The target was a DUF4286 domain-containing protein from Xanthomonadales.

Target sequence: MSAGVVYEVNLDLDAAIADDYRAWLGPHTREILALPGFLEARIHTQLDPPAEPGRVRLSVRYRLDRQESLDAYVRDHAPRMRADAVARFGDRFSATRRVLRED

Starting nanobody, numbered sequentially along the chain: QVQLQESGGGLVQAGGSLRLSCTTSGFTLSRFAMSWFRQAPGEEREFVGAINGDDGRTDYADSVKGRFTISRDNAKNTFYLQMNSLKTEDTAVYYCAKSNETNFYDDEEWYPYWGQGTQVTVSS

The two are predicted to dock like this:
Amino acid sequence: MSAGVVYEVNLDLDAAIADDYRAWLGPHTREILALPGFLEARIHTQLDPPAEPGRVRLSVRYRLDRQESLDAYVRDHAPRMRADAVARFGDRFSATRRVLRED
Amino acid sequence: QVQLQESGGGLVQAGGSLRLSCTTSGFTLSRFAMSWFRQAPGEEREFVGAINGDDGRTDYADSVKGRFTISRDNAKNTFYLQMNSLKTEDTAVYYCAKSNETNFYDDEEWYPYWGQGTQVTVSS
């Protein structure tokens, strides 16, 4: 039995697009949450360290049942999901990602 | 509007050196991962090397480690590839690519923005 995983997406947004990004992000995370193996999605605003002036930082944490489910998402959906964000917001956001195993 | 323009390609003898430039506009260069890729005739595009946004960490394909160096000049909005000890196998079109990620990946799918490429030809 594979261990559960957390997929964390950390976003740095131009403050000017932050409200639009949040409005898009809700439906976006719900679409992802409907995919096989996604158990939970939570959106957080980073408080500390604070975002640089003119920026907003968000963290989206997806909990998945196992690594194989994340692998399938990365293979089958992730390129489209990244392309959608780029098409809507261009270069006004940047992202980092990490994958964590639940112990 | 993101724009990337490669320059500095040309003909060089094996063992020689060449410096490629990627002039950028429409984004804050230091915020995003940037990569060089190359494509030889009849081959798939391959990763050459990259630099992270923020921390500026670099990495390179095994075939070029020790010979190629990536750097950037944020004040000039320019991203560089210094190529030393060139081999005929380095002959390719070289592409500059920009990610929306801060950390680089060695797969081209992570790069939504590309330059048009510059030809490097290494003669024996």

All structures and binding outcomes described here were predicted computationally rather than measured.

## Round 1

The binder was modified by mutating phenylalanine 32 to tyrosine and asparagine 100 to serine, and its predicted affinity fell sharply. In CDR1, Tyr32 gained hydrogen bonds to the target backbone at Asp91 and Phe93. In CDR3, Ser100 kept the main-chain pairing with target Ala95 but lost the asparagine's contact with Val86 and its hydrogen bonds to the Gly90 and Phe93 backbone. These losses may have outweighed the gains, although the mutations were not separated.

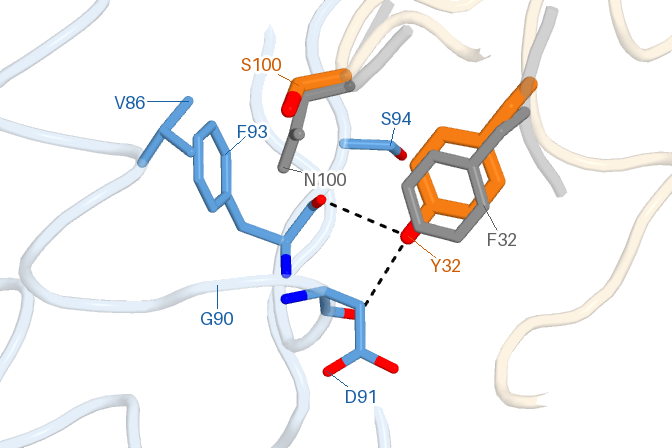
Asparagine 100 to serine and phenylalanine 32 to tyrosine, with old side chains in gray, new ones in orange, and target Val86, Gly90, Asp91, Phe93 and Ser94 in blue. Throughout, dashed lines are the polar contacts of just the one model drawn; only those that persist from model to model count as bonds in the text.

## Round 2

The template, still the starting design, was altered by mutating asparagine 100 to threonine, which loosened its modelled grip. Thr100 retained the contacts with target Val86, Phe93 and Ala95, losing only the hydrogen bonds to the Gly90 and Phe93 backbone. This suggested that the asparagine's amide mattered beyond simply filling space.

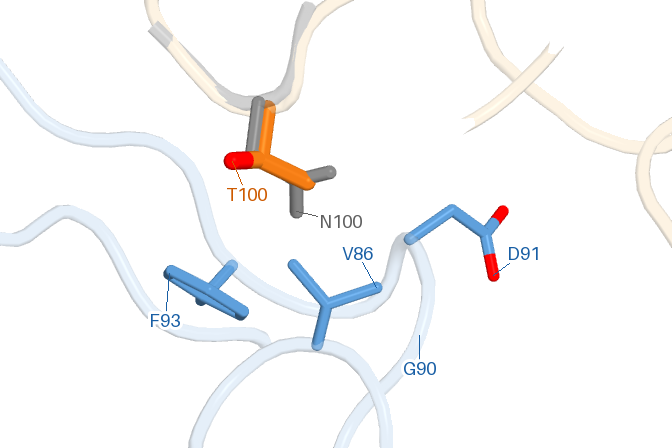
Asparagine 100 to threonine, beside target Val86, Gly90, Asp91 and Phe93.

## Round 3

With arginine 31 changed to glutamate and threonine 102 to tryptophan, predicted binding worsened greatly. Binder Arg31 had lain against the like-charged target Arg55, while Thr102 had paired with the target backbone at Ala95 and rested on Thr96. The variant could not be placed reliably. An indole may have been too bulky beside the target strand, but the charge reversal could also have been responsible.

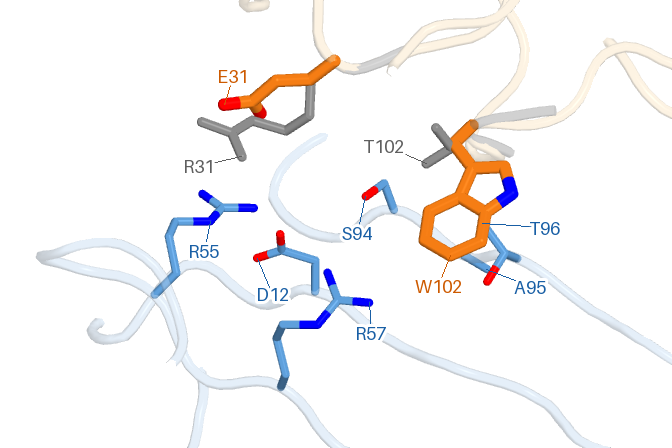
Threonine 102 to tryptophan and arginine 31 to glutamate, laid onto the template's pose near target Asp12, Arg55, Ala95 and Thr96.

## Round 4

Mutating tryptophan 110 to leucine and tyrosine 113 to serine appeared to hurt predicted binding severely. Trp110 had lain against target Arg82 and Arg97, whereas Leu110 met Arg82 and Ala83. Ser113 gave up the tyrosine's contact with target Val86 and only grazed Asp91. The binder shifted, forming a few new CDR3 contacts but withdrawing its Val2 and Phe27 from target Asp91, so one or both aromatic rings probably helped to orient it.

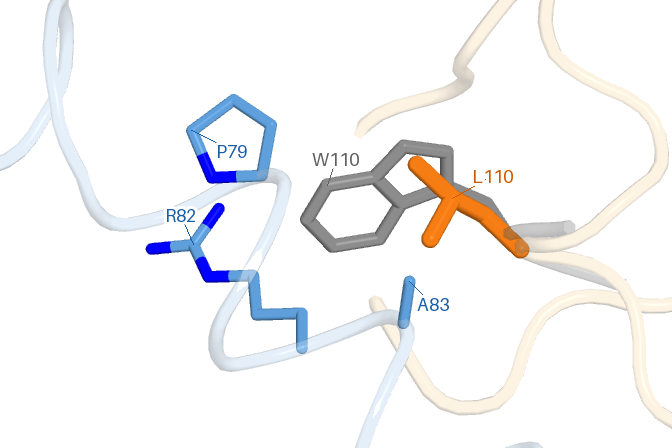
Tryptophan 110 to leucine, with the old binder laid onto the new pose beside target Pro79, Arg82 and Ala83.

## Round 5

The variant carrying tryptophan 110 to aspartate was predicted to bind far more loosely than the template. An acid might seem suited to target Arg82 and Arg97, yet no dependable binding mode emerged. The arginines probably favored the broad face of the indole, which offered both packing and possible cation–π attraction.

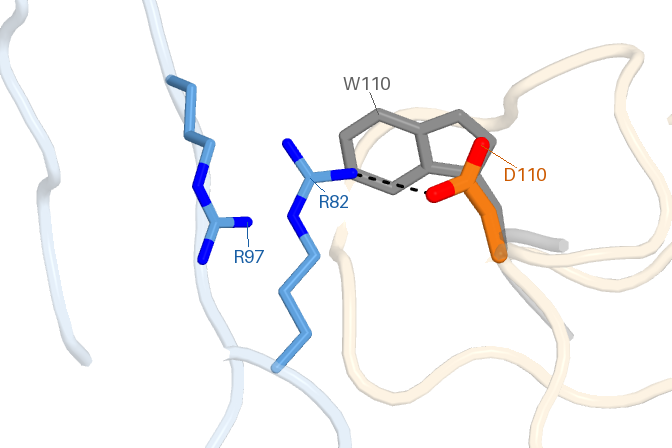
Tryptophan 110 to aspartate, with target Arg82 and Arg97.

## Round 6

The combination of threonine 102 to glutamine and tryptophan 110 to aspartate was computed to be highly detrimental. The original residues had contacted target Ala95, Thr96, Arg82 and Arg97, but the new complex was too uncertain to interpret. Since binder Asp110 alone had behaved similarly, the glutamine's effect remained unknown.

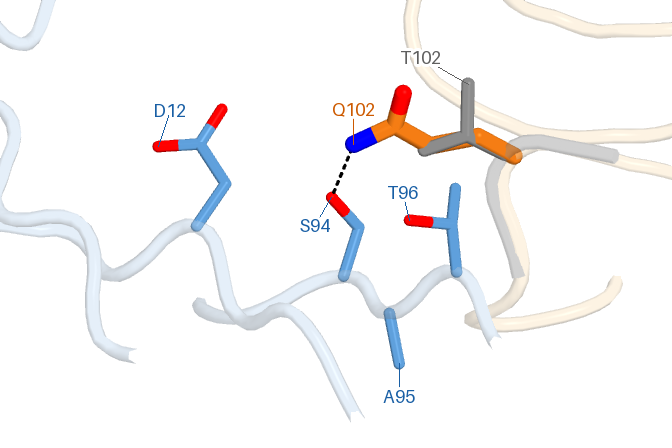
Threonine 102 to glutamine, near target Asp12, Ser94, Ala95 and Thr96.

## Round 7

Through glutamate 101 to aspartate and threonine 102 to leucine, the binder's expected affinity fell steeply. Glu101 had formed a salt bridge with target Arg97, and Thr102 had lain along the same strand. Shortening the acid or enlarging its neighbour may have disturbed this fit, although there was no trustworthy structure to show it.

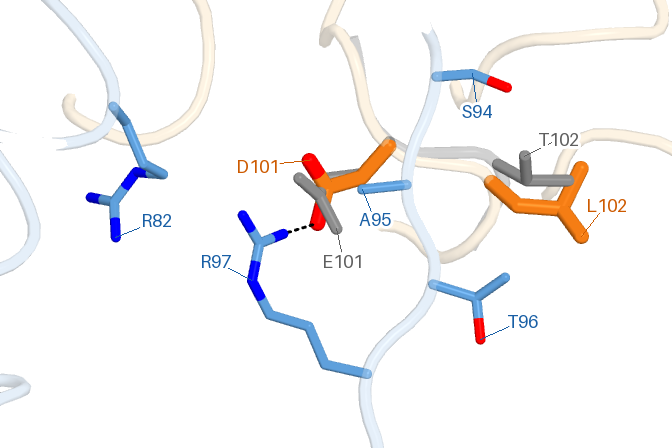
Glutamate 101 to aspartate and threonine 102 to leucine, beside target Arg82 and Ser94 through Arg97.

## Round 8

The binder was altered by asparagine 100 to tyrosine and proline 112 to tyrosine, and its predicted hold was greatly weakened. Tyr100 rested against target Val86, Gly90 and Asp91 and still paired with Ala95, but lacked the asparagine's other hydrogen bonds, as serine and threonine had. Tyr112 kept the proline's contact with target Val86, while binder Tyr113 lost its own, perhaps through crowding.

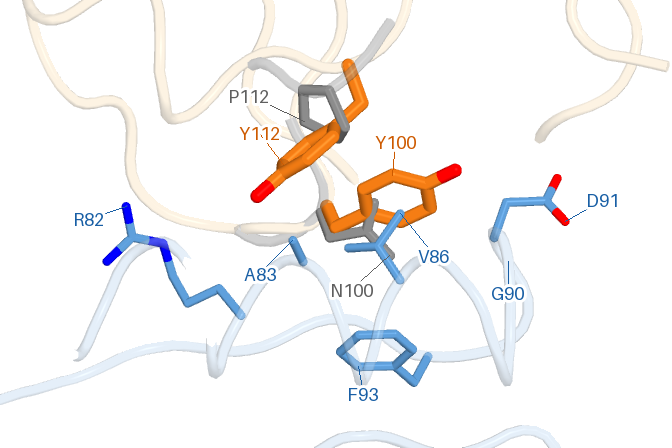
Asparagine 100 to tyrosine and proline 112 to tyrosine, near target Val86, Gly90, Asp91 and Phe93.

## Round 9

Modelled binding with asparagine 103 changed to aspartate worsened. Both side chains only brushed target Thr96, so the contacts did not explain the cost of adding this charge to CDR3.

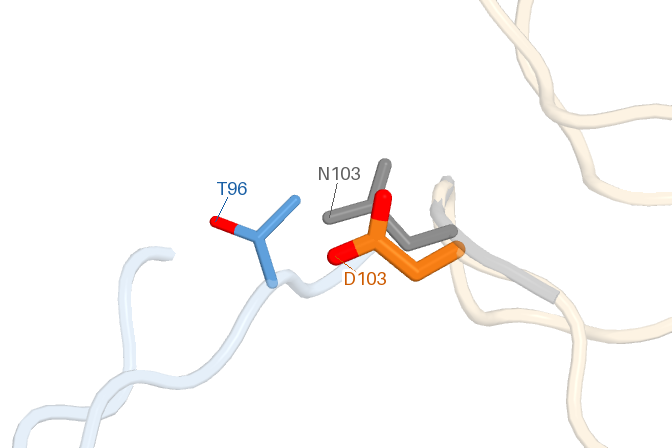
Asparagine 103 to aspartate, beside target Thr96.

## Round 10

Arginine 31 to glutamate, together with asparagine 100 to aspartate, seemed to do great harm to predicted binding. The binder's placement was unresolved. Aspartate matches asparagine in shape but cannot donate side-chain hydrogen bonds, and so would probably forfeit those to the target backbone at Gly90 and Phe93. Its effect could not be distinguished from that of the CDR1 charge reversal.

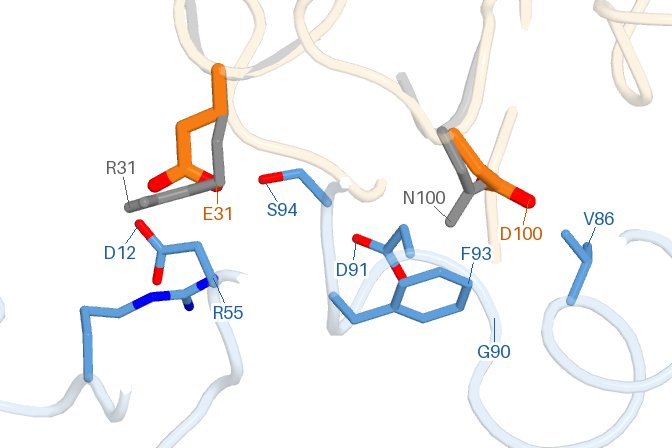
Asparagine 100 to aspartate and arginine 31 to glutamate, laid onto the template's pose near target Asp12, Arg55, Gly90 and Phe93.

## Round 11

A variant with glutamate 101 to tyrosine and asparagine 103 to threonine was expected to bind much more weakly than the template. No credible complex was obtained. Because Asn103 had scarcely reached the target, removal of the charge facing target Arg97 was a plausible cause, though round 9 had shown position 103 to be sensitive too.

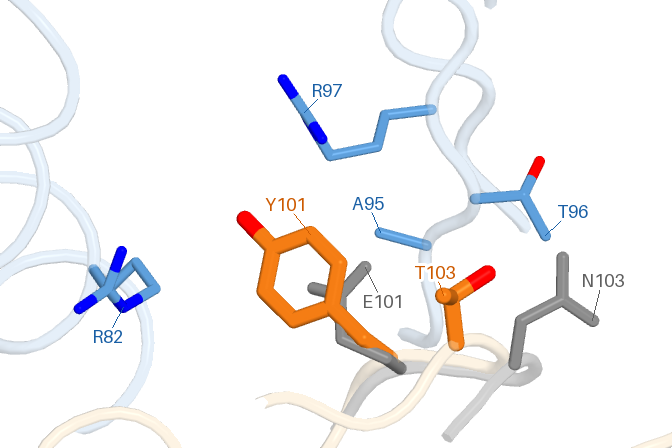
Glutamate 101 to tyrosine and asparagine 103 to threonine, with target Arg82, Ala95, Thr96 and Arg97.

## Round 12

Mutating aspartate 54 to isoleucine and glutamate 101 to aspartate proved detrimental in the prediction. Position 54, in CDR2, made no lasting target contact in either form. Asp101 preserved the salt bridge with target Arg97 but no longer packed against it, consistent with its shorter reach. Binder Thr102 gained a hydrogen bond to target Thr96, while Phe27 and Asn100 parted from target Asp91 and Val86, respectively.

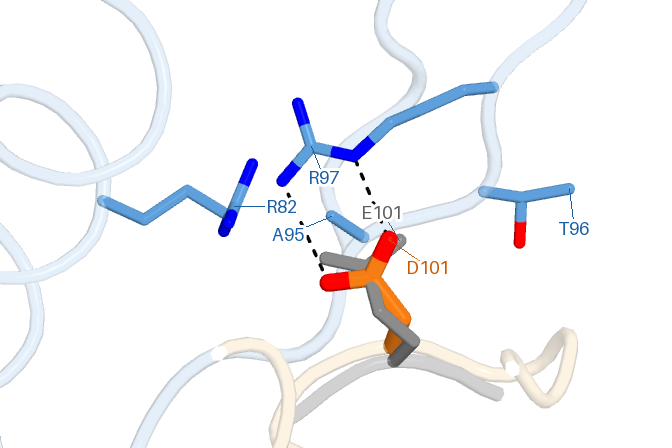
Glutamate 101 to aspartate, near target Arg82, Ala95, Thr96 and Arg97.

## Round 13

The binder was modified through glutamate 109 to asparagine and tryptophan 110 to tyrosine, and its computed affinity dropped substantially. Both original residues had engaged target Arg82, one by a salt bridge and the other by packing. The new arrangement was uncertain, but a neutral amide and a smaller ring may together have offered that arginine too little.

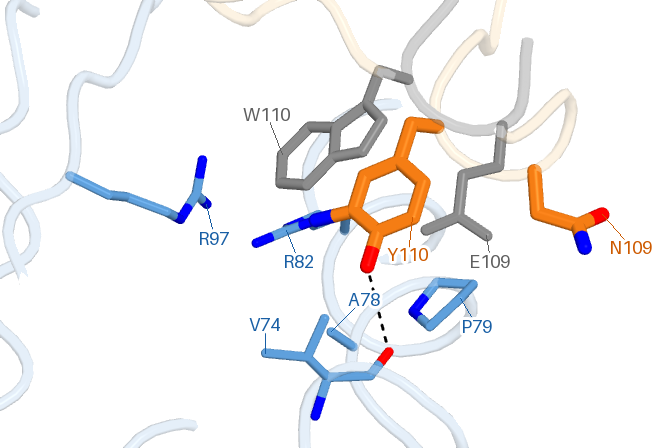
Tryptophan 110 to tyrosine and glutamate 109 to asparagine, beside target Pro79, Arg82 and Arg97.

## Round 14

Changing tyrosine 105 to alanine greatly loosened the modelled grip. The tyrosine had made only glancing contact with target Arg97, and alanine made no steady contact. Although binder Thr102 gained a hydrogen bond to target Thr96, binder Phe27, Trp110 and Tyr113 lost their packing against target Asp91, Arg97 and Val86, respectively. The ring may therefore have supported the shape of CDR3.

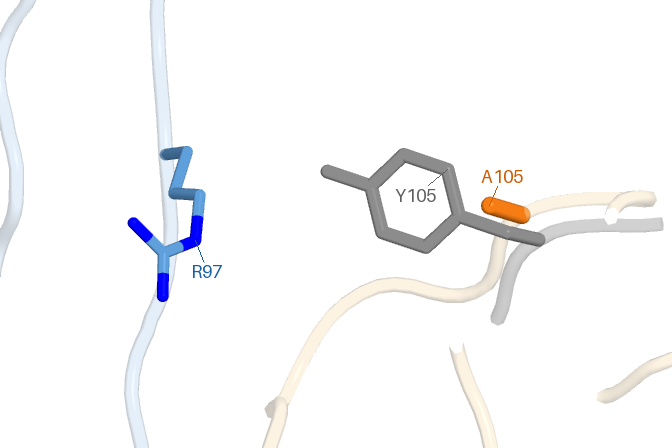
Tyrosine 105 to alanine, with target Arg97.

## Round 15

With glutamate 101 mutated to tryptophan and threonine 102 to valine, predicted binding became far worse. Val102 reproduced the threonine's contacts, and Trp101 spread across target Arg82, Ala95, Thr96 and Arg97. The Arg97 salt bridge disappeared, however, and binder Phe27 and Asn100 each lost a packing contact. The added hydrophobic surface apparently could not compensate.

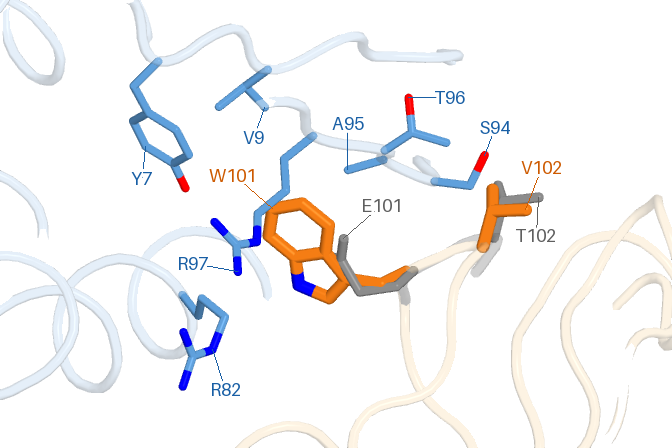
Glutamate 101 to tryptophan and threonine 102 to valine, near target Tyr7, Val9, Arg82 and Ser94 through Arg97.

## Round 16

Mutating glycine 26 to arginine appeared to help predicted binding, and this variant became the template. The glycine, in CDR1, had lightly touched target Asp91, and the arginine had no persistent partner. Elsewhere, binder Arg31 and Lys98 gained salt bridges with target Glu52 and Asp91, respectively, and binder Tyr113 hydrogen-bonded to the Asp91 backbone. Binder Asn100 and Tyr113 both left target Val86. The benefit thus seemed indirect, perhaps arising from an altered loop conformation or added positive charge near an acidic site.

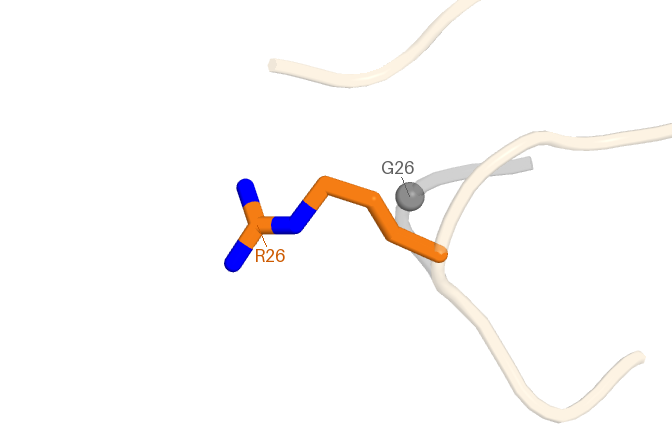
Glycine 26 to arginine, with no target residue close enough to be drawn.

## Round 17

With phenylalanine 27 to histidine and phenylalanine 32 to histidine, the binder was predicted to bind more tightly than the template, and both mutations were carried forward alongside Arg26. His32 retained the packing against target Asp91 and Ser94 and added hydrogen bonds to the Asp91 and Phe93 backbone. His27 lacked even the phenylalanine's faint contact with target Asp91, but its neighbour Thr28 gained a hydrogen bond there.

A compact polar ring plausibly suited this stretch of backbone. Neither histidine could be credited alone, however, and Tyr32 had bonded to the same residues in the unfavorable variant of round 1.

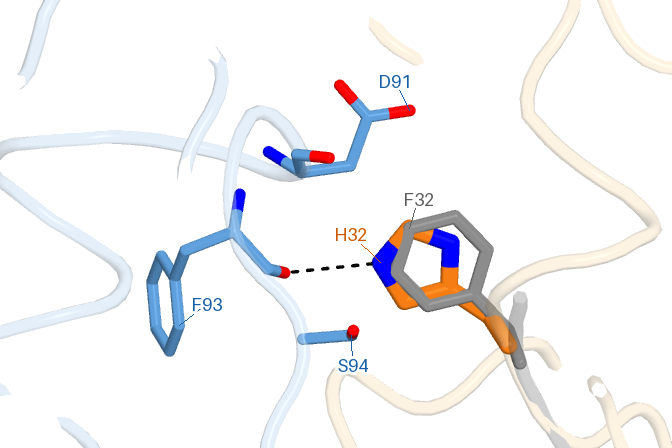
Phenylalanine 32 to histidine, beside target Asp91, Phe93 and Ser94.

## Round 18

Glutamate 101 to leucine, combined with tyrosine 113 to glutamine, was computed to be detrimental. Leu101 touched target Ala95 but lost Arg97, and Gln113 exchanged the tyrosine's contacts with target Asp91 for packing against Val86. Two further salt bridges of the current template also disappeared, from binder Arg26 to target Asp91 and from binder Glu109 to target Arg82. New contacts from binder Tyr105, Glu109 and Trp110 apparently fell short of replacing them.

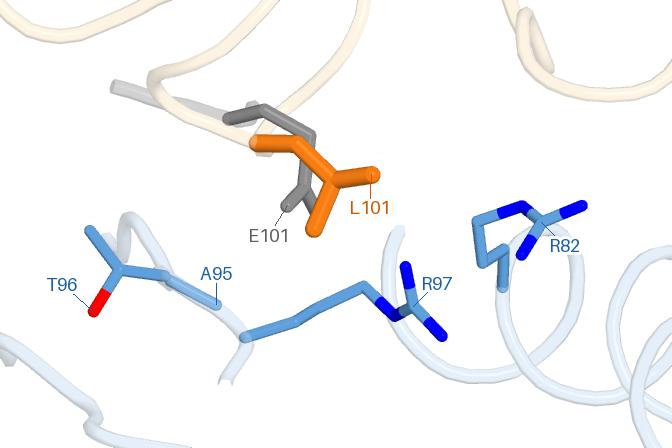
Glutamate 101 to leucine, with target Arg82, Ala95, Thr96 and Arg97.

## Round 19

The binder was modified by threonine 28 to asparagine and glutamate 109 to aspartate, and its predicted affinity held about steady, so the template was retained. Asn28 kept the hydrogen bond to target Asp91 and added another to its backbone, while the shorter Asp109 lost the salt bridge with target Arg82. The effects may have cancelled, or both may have been small.

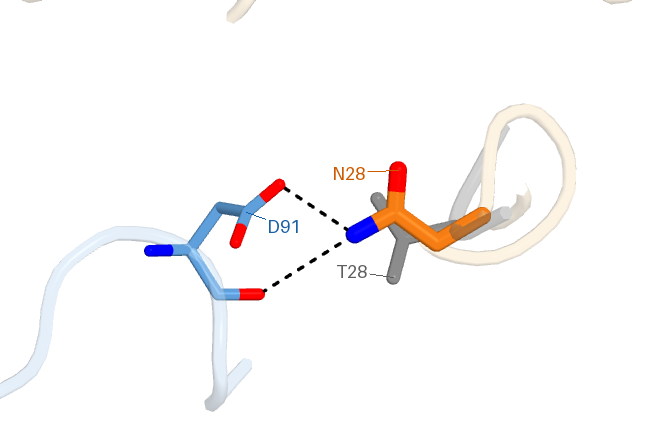
Threonine 28 to asparagine, beside target Asp91.

## The final design and the target's preferences

The best design was that of round 17, which carried glycine 26 to arginine, phenylalanine 27 to histidine and phenylalanine 32 to histidine. It was predicted to bind far better than the starting nanobody, with a confidently modelled interface.

Final sequence: QVQLQESGGGLVQAGGSLRLSCTTSRHTLSRHAMSWFRQAPGEEREFVGAINGDDGRTDYADSVKGRFTISRDNAKNTFYLQMNSLKTEDTAVYYCAKSNETNFYDDEEWYPYWGQGTQVTVSS

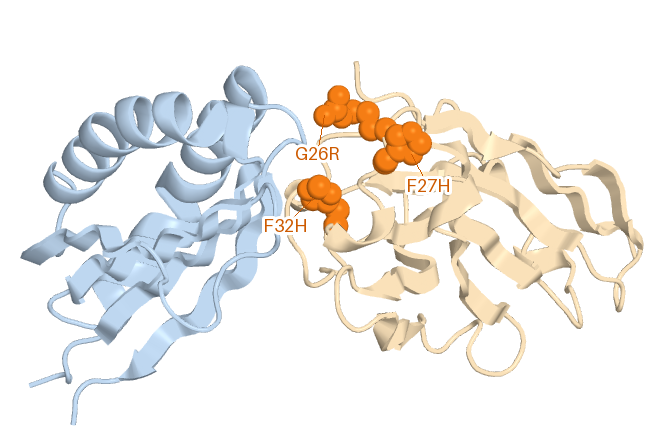
The final complex, with the target in pale blue, the binder in pale orange and the side chains that differ from the start as orange spheres.

The predictions favored keeping CDR3 intact, with its main chain paired to target Ala95 at positions 100 and 102. The preferred side chains were an amide at Asn100 for the target backbone at Gly90 and Phe93, a long acid at Glu101 for target Arg97, and a broad ring at Trp110 against target Arg82 and Arg97, with Tyr105 as a probable support. Binder Glu109 and Pro112 contacted the target helix at Arg82 and Val86, though neither was tested alone.

The predicted gains came from mutations in CDR1, where a basic residue at 26 and the pair of histidines were favored. In the final model, target Asp91 received salt bridges from binder Arg26 and Lys98 and hydrogen bonds from Thr28, His32 and Tyr113, while binder Arg31 paired with target Asp12 and Glu52 despite the nearby Arg55.

The predictions most directly disfavored removing the amide at binder position 100, stripping the ring from 105 or 110, and placing an acid at 103. On the weaker evidence of paired mutations, they also argued against shortening or neutralizing Glu101, enlarging Thr102, replacing Tyr113 and reversing the charge of Arg31.